A helical minibinder against a bacterial methyltransferase domain

We start with a minibinder of 63 residues that lays two helices against a bacterial methyltransferase domain protein. Every structure and binding outcome here is a computational estimate, and none has been measured.

The target sequence is: MRGKKVLGLASGGGQQMPIFTALGAECTVLDYSDRQIEQERMVAQREGYLITLLQEDMSKPLPFANDTFDMIFHPVSNCYIEEVKPLWKECYRVLKKGGVLLSGLDIGINYLFDEEEKTLINTLPFNPLNNEEHLRQMQKSNGGIQFSHTLEEQINGQLEAGFTLLSLYDDTNGYGNLHEHNVASYIATRSIK

The starting binder is: MTREQRDQMQSMKDILRLLDDPDLLENEDFVRAAMALFKAMGLEFDDLDEVRDFLREMRDSKN

Structure prediction before any mutation:
């Protein structure tokens, strides 16, 4: 990683990018939340590493030139944007040829169920902007507005942007009824430009 | 464990499994950075070998 340019996409808060700085990467963080950006700044000062911080909305064109980064680290955050396919195209654009996209992805299964994960209460897609019941559920929670995304959107969307998928693994929630039935709700992908 | 802590642990697992670096756990800078992140979560270790063992278990297990 030494000397590589790494974008932390929706990775504010100082939770992941310290790893890449310790590996010798030149890191940039892009996050919508001013609180997450400030937390990243505080962690960078505490741990003594340099990082470039940008407060921007990843649902809009990314503020970078073509072929800028060697790697993008994209932790689970696509549930906060309505459309993911434009994001994959922008990730492809800002990566160098041979650049790697590491993504953590929700695949929508958790949005089907009640809080106990026992009863199907929704039909997908989960979209509070187009469904009053989904909006009521979001208003009762302390989370922000969230959207479900399919495997086609999350995986095939990367292929349509031009990526080659190199590897993938899945995981359960780690607790709860879906976990006890070994139902995967999460995937992580490694893709190359 | 809080949601934030679980997300951080999942991100660490993603790095361990997807960075495609067979020598990652032997990289002292990586292990020290991971130790610092775990300490911020309230997890403390006696030495780097304990951190490596914890990371190895995380990489090799399902949730």
């Amino acid at each position: 990683m030494r000397g590589k340019k790494v974008l932390g996409l929706a990775s504010g808060g100082g939770q992941q990018m310290p790893i890449f700085t310790a590996l010798g990467a030149e890191c940039t963080v892009l996050d919508y939340s001013d609180r997450q950006i400030e937390q990243e700044r505080m962690v960078a000062q505490r741990e003594g590493y340099l990082i470039t911080l940008l407060q921007e909305d990843m649902s809009k064109p990314l503020p970078f030139a073509n072929d800028t980064f060697d790697m993008i680290f994209h932790p689970v955050s696509n549930c906060y944007i309505e459309e993911v396919k434009p994001l994959w195209k922008e990730c492809y654009r800002v990566l160098k040829k041979g650049g790697v996209l590491l993504s953590g992805l929700d695949i929508g299964i958790n949005y089907l169920f009640d809080e106990e994960e026992k009863t199907l209460i929704n039909t997908l897609p989960f979209n509070p902007l187009n469904n009053e019941e989904h909006l009521r559920q979001m208003q009762k929670s302390n989370g922000g507005i969230q959207f479900s995304h399919t495997l086609e959107e999350q995986i095939n969307g990367q292929l349509e942007a031009g990526f080659t998928l190199l590897s993938l693994y899945d995981d359960t929630n780690g607790y709860g009824n879906l976990h006890e039935h070994n139902v995967a709700s999460y995937i992580a992908t490694r893709s190359i430009k | 464990m809080t949601r934030e802590q679980r997300d951080q642990m999942q991100s660490m697992k993603d790095i361990l499994r997807l960075l495609d670096d067979p020598d990652l756990l032997e990289n002292e800078d990586f292990v020290r950075a991971a130790m610092a992140l775990f300490k911020a979560m309230g997890l403390e270790f006696d030495d780097l070998d304990e951190v490596r063992d914890f990371l190895r278990e995380m990489r090799d297990s399902k949730n």

The binder's first helix supplies most of the interface. Its M12 and I15 rest on target I19, its L18 lies against target strand residues Y169 and A188 through R190, and its K13 forms a salt bridge with target D171. From the second helix, F30, A33 and L37 also gather around target I19. We compare each variant with the best design so far, called the reference, and substitutions are always in the binder.

We begin with I15→M and D20→P. I15 sits against target I19, F20 and F73, while D20, in a loop, only grazes target R190. If this pair is introduced, the predicted verdict for binding is impairment, so the reference stands. M15 keeps those neighbors and adds target Q16, but binder S11 loses its packing and L18 its backbone hydrogen bond, despite new contacts at the binder's N-terminus. The longer methionine may crowd the site, or proline may strain the loop.

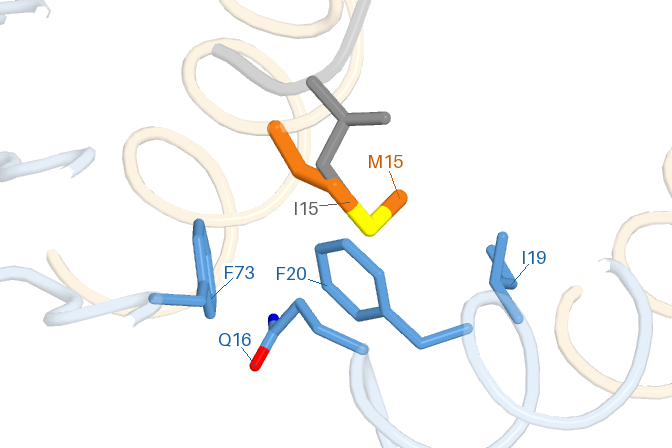
I15→M beside target Q16, I19, F20 and F73, with the old side chain in gray, the new one in orange and the target's residues in blue. Only one of the repeated predictions is pictured each time, with dashes for its possible hydrogen bonds; the discussion ignores those that don't recur across predictions.

Next come R6→H and A36→K. R6, in the first helix, leans on target Y175, and A36, in the second, scarcely reaches target E47. This variant is predicted to be affinity-enhancing, and it becomes the reference. H6 forms a hydrogen bond with the backbone of target N173, and K36 makes a salt bridge with E47. Lysine offers that acidic residue the reach and positive charge that alanine lacks, but either substitution could account for the gain.

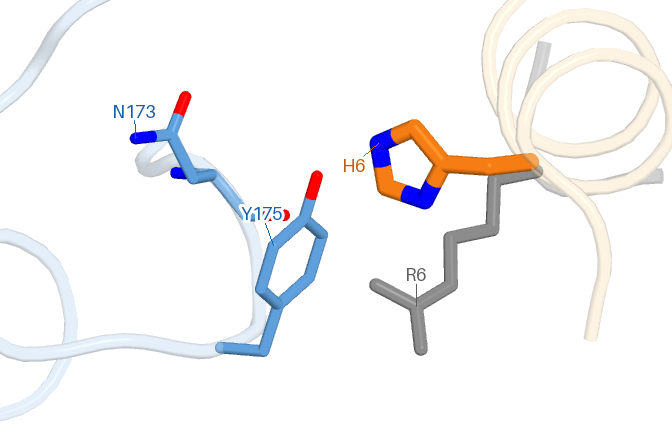
R6→H with target N173 and Y175.

Now take M12→Q and A34→E. M12 rests on target I19, which A34 only brushes. In the prediction, this change seems to hurt badly, and we keep neither substitution. No reliable bound arrangement emerges, so there are no new contacts to read. Plausibly, an amide and a negative charge are costly to bury beside a hydrophobic isoleucine, though we cannot separate their effects.

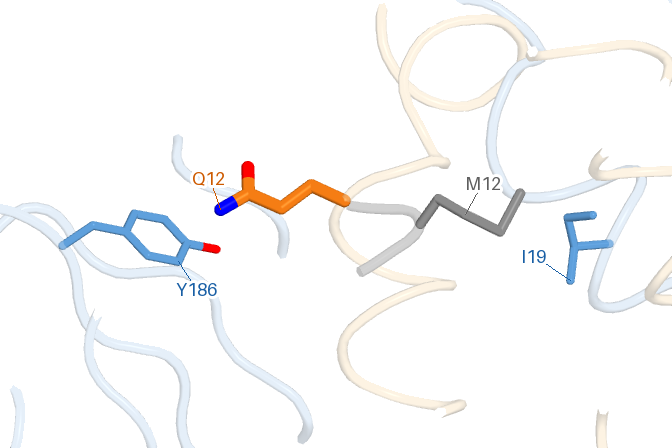
M12→Q with target I19 and Y186, the variant being superimposed on the earlier design's pose.

D14→M alters the first helix, where the aspartate forms hydrogen bonds with target Y169 and Y186. Were the binder to take on this substitution, the expected result would be an improvement in binding, and we carry it into the reference. M14 lies against target F73, L102, S103 and G104 and keeps its backbone hydrogen bond to Y169. Binder L18 also gains contact with L102. Covering this largely nonpolar strand surface with a flexible, uncharged side chain is apparently worth more than the polar bonds given up.

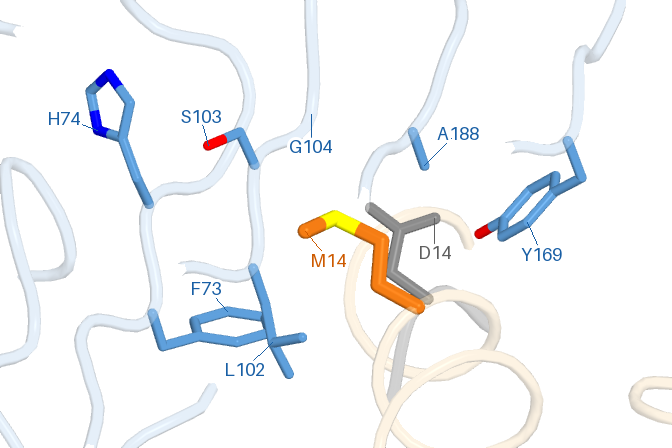
D14→M among target F73, L102, S103, G104 and Y169.

Consider D20→N with L37→G. D20 lies at the edge of target R190, and L37 contacts target Q15 and I19. Per the model, the pair probably leaves recognition of the target intact, and the reference is unchanged. N20 settles against R190, while G37 has no lasting contact. The leucine may be dispensable, or a gain at one position may mask a loss at the other.

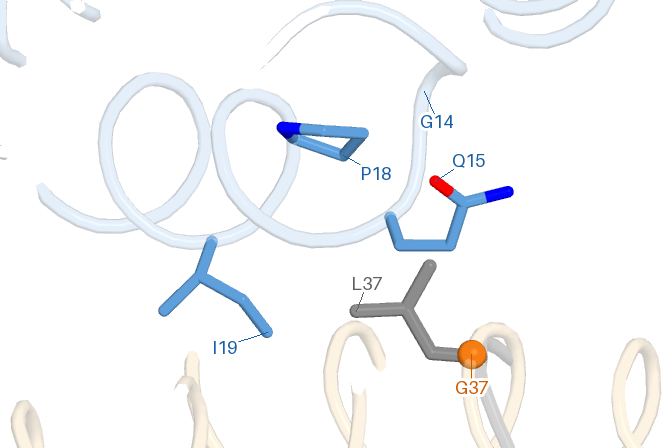
L37→G near target G14, Q15, P18 and I19.

We turn to Q10→E and L24→R. Q10 lightly touches target V76, Y169 and Y186, and the loop residue L24 rests on target L23. With these substitutions, the computed affinity falls sharply, so both are dropped. E10 sits close to the like charge of target D171, R24 hardly meets L23, and binder L19 loses its backbone hydrogen bond to target R190. Charge repulsion and the loss of a hydrophobic contact are both plausible causes.

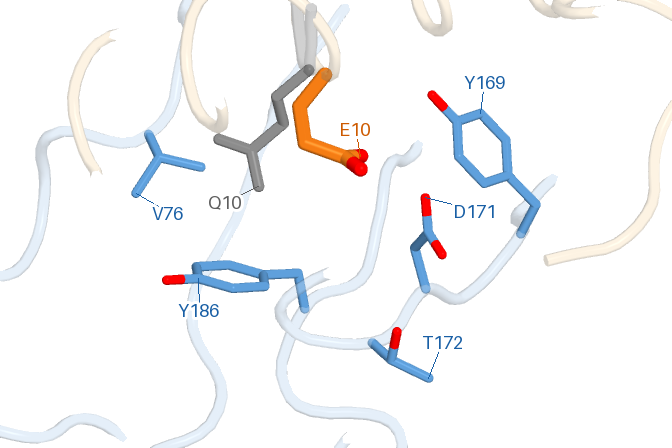
Q10→E with target V76, Y169, D171 and Y186.

R3→P changes a residue early in the first helix that has no stable contact with the target. If it is introduced, the predicted verdict is no real change in binding, and the reference keeps R3. Proline finds no partner either. It is probably tolerated because the first turn of a helix does not need the backbone hydrogen bond donor that proline lacks.

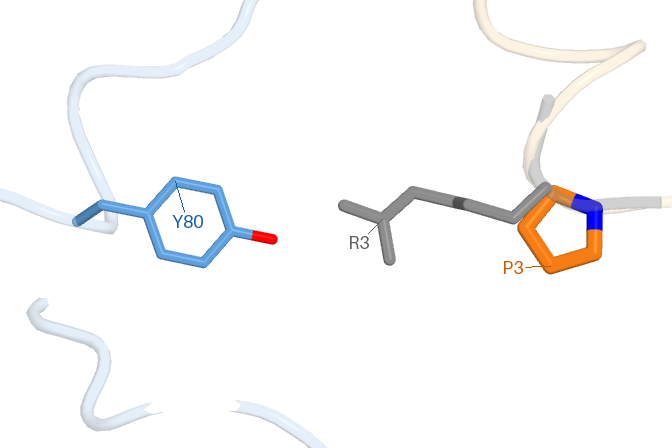
R3→P shown with target Y80.

In S11→N, the original serine forms a hydrogen bond with target Q16 and fits against both Q16 and F73. The variant is modelled as affinity-preserving and is not carried forward. N11 touches both residues but lacks the hydrogen bond, which suggests that this bond is not essential.

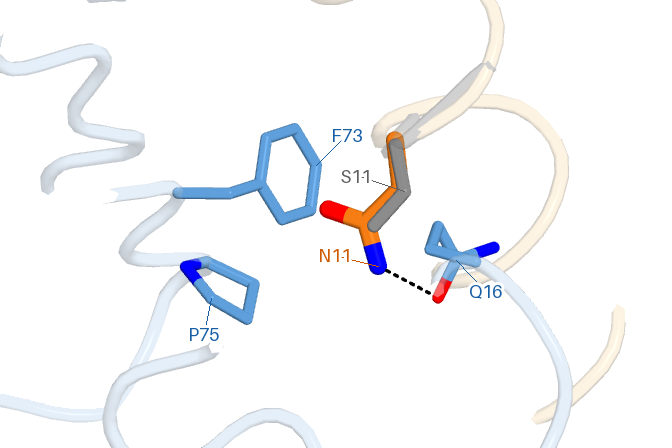
S11→N beside target Q16, F73 and P75.

F30→P replaces a ring in the second helix that lies on target I19. The change seems to hurt predicted binding greatly, so F30 stays. The variant cannot be placed on the target with confidence. Proline removes a broad hydrophobic surface and may also distort the helix that carries A33, K36 and L37.

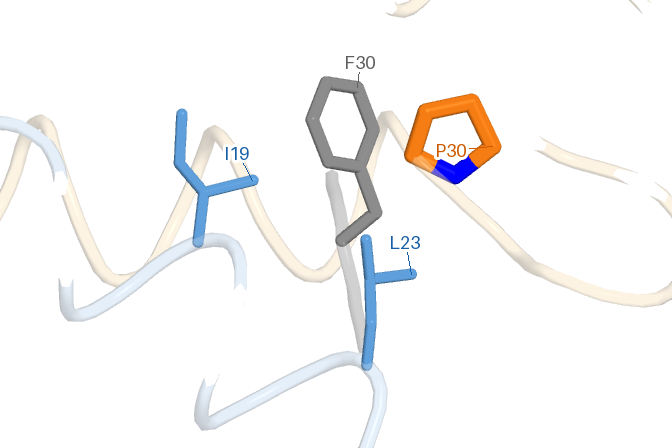
F30→P with target I19 and L23.

At the binder's C-terminus we have N63→K, where the asparagine forms a hydrogen bond with the backbone of target D170. Were the binder to take on lysine here, we would expect about the same binding, and the reference holds. K63 only skims target D171 and N182. A bond made by a presumably mobile chain end may be worth little.

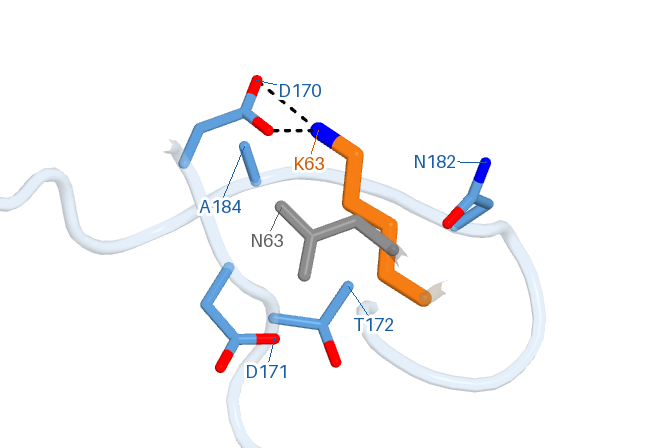
N63→K near target D170, D171 and N182.

R3→K returns to the arginine that has no steady partner on the target. Per the model, it probably leaves recognition as it is, and we do not adopt it. K3 also makes no persistent contact. Together with the proline result, this suggests that position 3 contributes little to the interface.

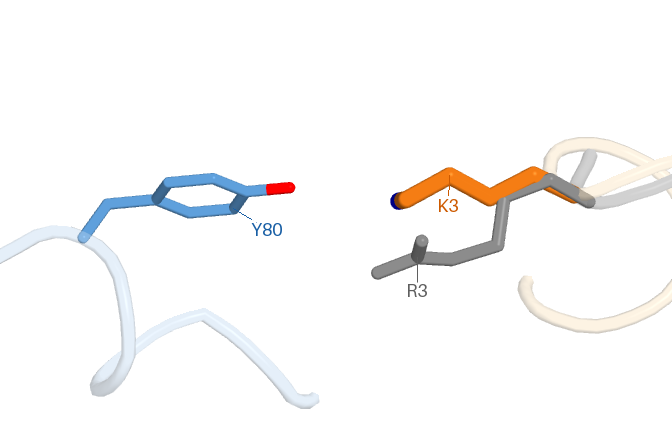
R3→K shown with target Y80.

Now we change two neighbors, L18→M and L19→F. L18 nestles among target L102, Y169, A188, T189 and R190, and L19 touches target M1 and M71. Both make backbone hydrogen bonds to R190. With this pair, the modelled affinity falls, and the leucines stay. M18 adds target S167 and F19 adds target F20 and L23, yet both bonds to R190 disappear. The new shapes may push the backbone out of position, at a cost that wider contact does not repay.

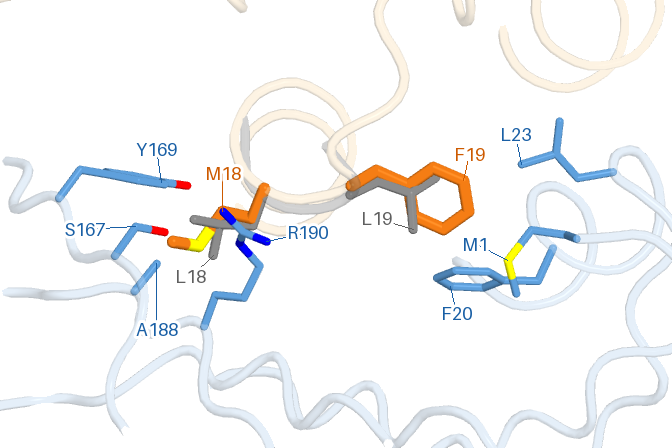
L18→M and L19→F among target M1, F20, L23, S167, Y169 and R190.

Another pairing is L19→V with L24→Y. L19 has the contacts we just saw, with target M1, M71 and R190, and L24 meets target L23. If these are introduced, the computed verdict is impaired binding, and the reference remains. V19 touches target M1 and F20 but loses M71 and the bond to R190, while Y24 hardly reaches L23. Binder L18 also slips off target T189 and R190. Leucine's shape probably suits this loop better, though we cannot say at which position it matters more.

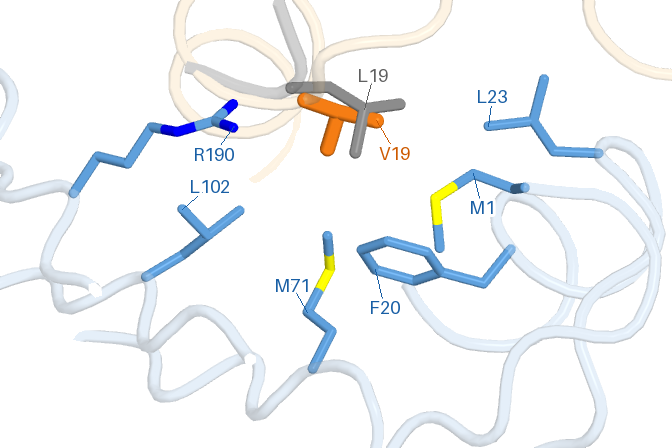
L19→V with target M1, F20, M71 and R190.

D20→Y and F30→Y introduce two tyrosines. D20 is in marginal contact with target R190, and F30 covers target I19. This variant is predicted to be affinity-lowering, and we set it aside. Y20 gains a hydrogen bond to target S167 and leans on R190, and Y30 still covers I19, so the contacts do not explain the loss. One possibility is that the added hydroxyl at position 30 is unwelcome in nonpolar surroundings.

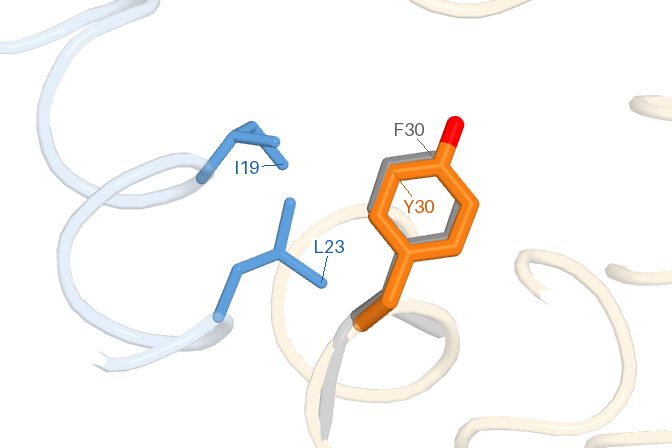
F30→Y beside target I19 and L23.

D29→N removes a charge from a second-helix residue that just brushes target A22. The change seems to do next to nothing for predicted binding, so D29 stays. N29 sits more snugly against A22, but this contact is probably too peripheral to matter.

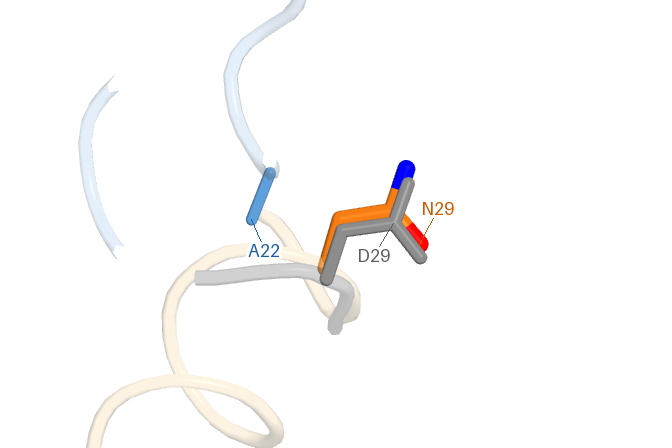
D29→N with target A22.

A33→L enlarges a small residue that faces target I19 from the second helix. Were the binder to take it on, the expected result would be a loss of binding, and we keep alanine. L33 touches target P18 as well as I19. The likely difficulty is space, since a larger side chain at such a close approach could hold the helices apart.

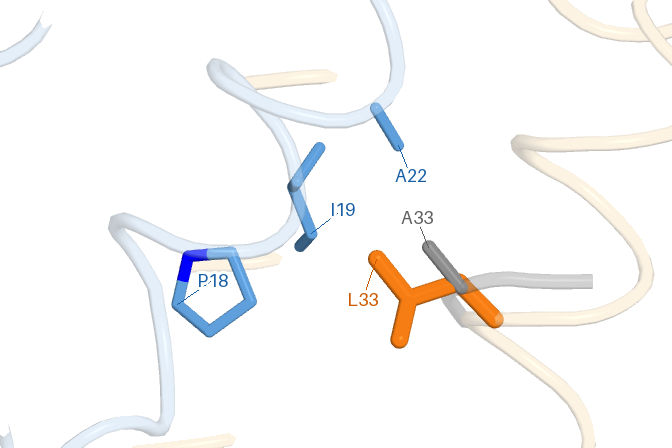
A33→L against target P18, I19 and A22.

The best design overall carries R6→H, D14→M and A36→K. It has a confidently modelled interface and is predicted to bind far better than the starting design.

Its sequence is: MTREQHDQMQSMKMILRLLDDPDLLENEDFVRAAMKLFKAMGLEFDDLDEVRDFLREMRDSKN

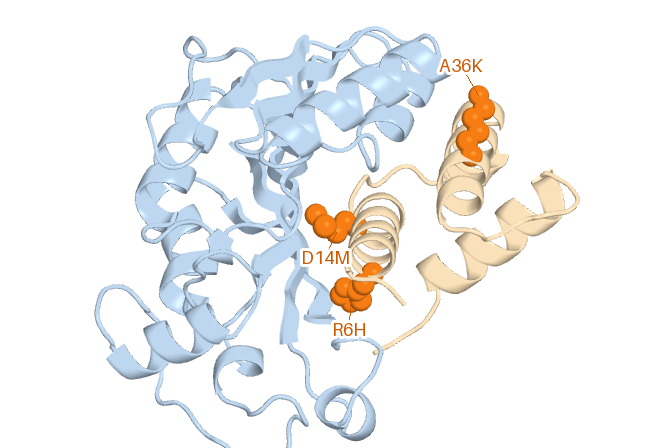
The whole final complex, with the target in pale blue, the binder in pale orange and the side chains from R6→H, D14→M and A36→K as orange spheres.

So what does this target want? The predictions favor a hydrophobic center that covers target I19 and the strand surface around F73 and L102. The clearest lesson is methionine in place of aspartate at binder position 14, the one gain traced to a single substitution. They also favor phenylalanine at 30 and a small alanine at 33. Keeping binder M12, I15 and the leucines at 18, 19 and 24, along with the backbone bonds to target R190, looks advisable too, although that evidence comes from paired substitutions.

Around this center, the predictions favor histidine at binder position 6 together with lysine at 36, offering a hydrogen bond to target N173 and a positive charge to target E47. Binder positions 3, 11, 29 and 63 tolerate the substitutions tried. The predictions argue against proline at 30 and bulk at 33 and, less directly, against a negative charge beside target D171 or polar replacements at binder positions 12 and 34, next to target I19.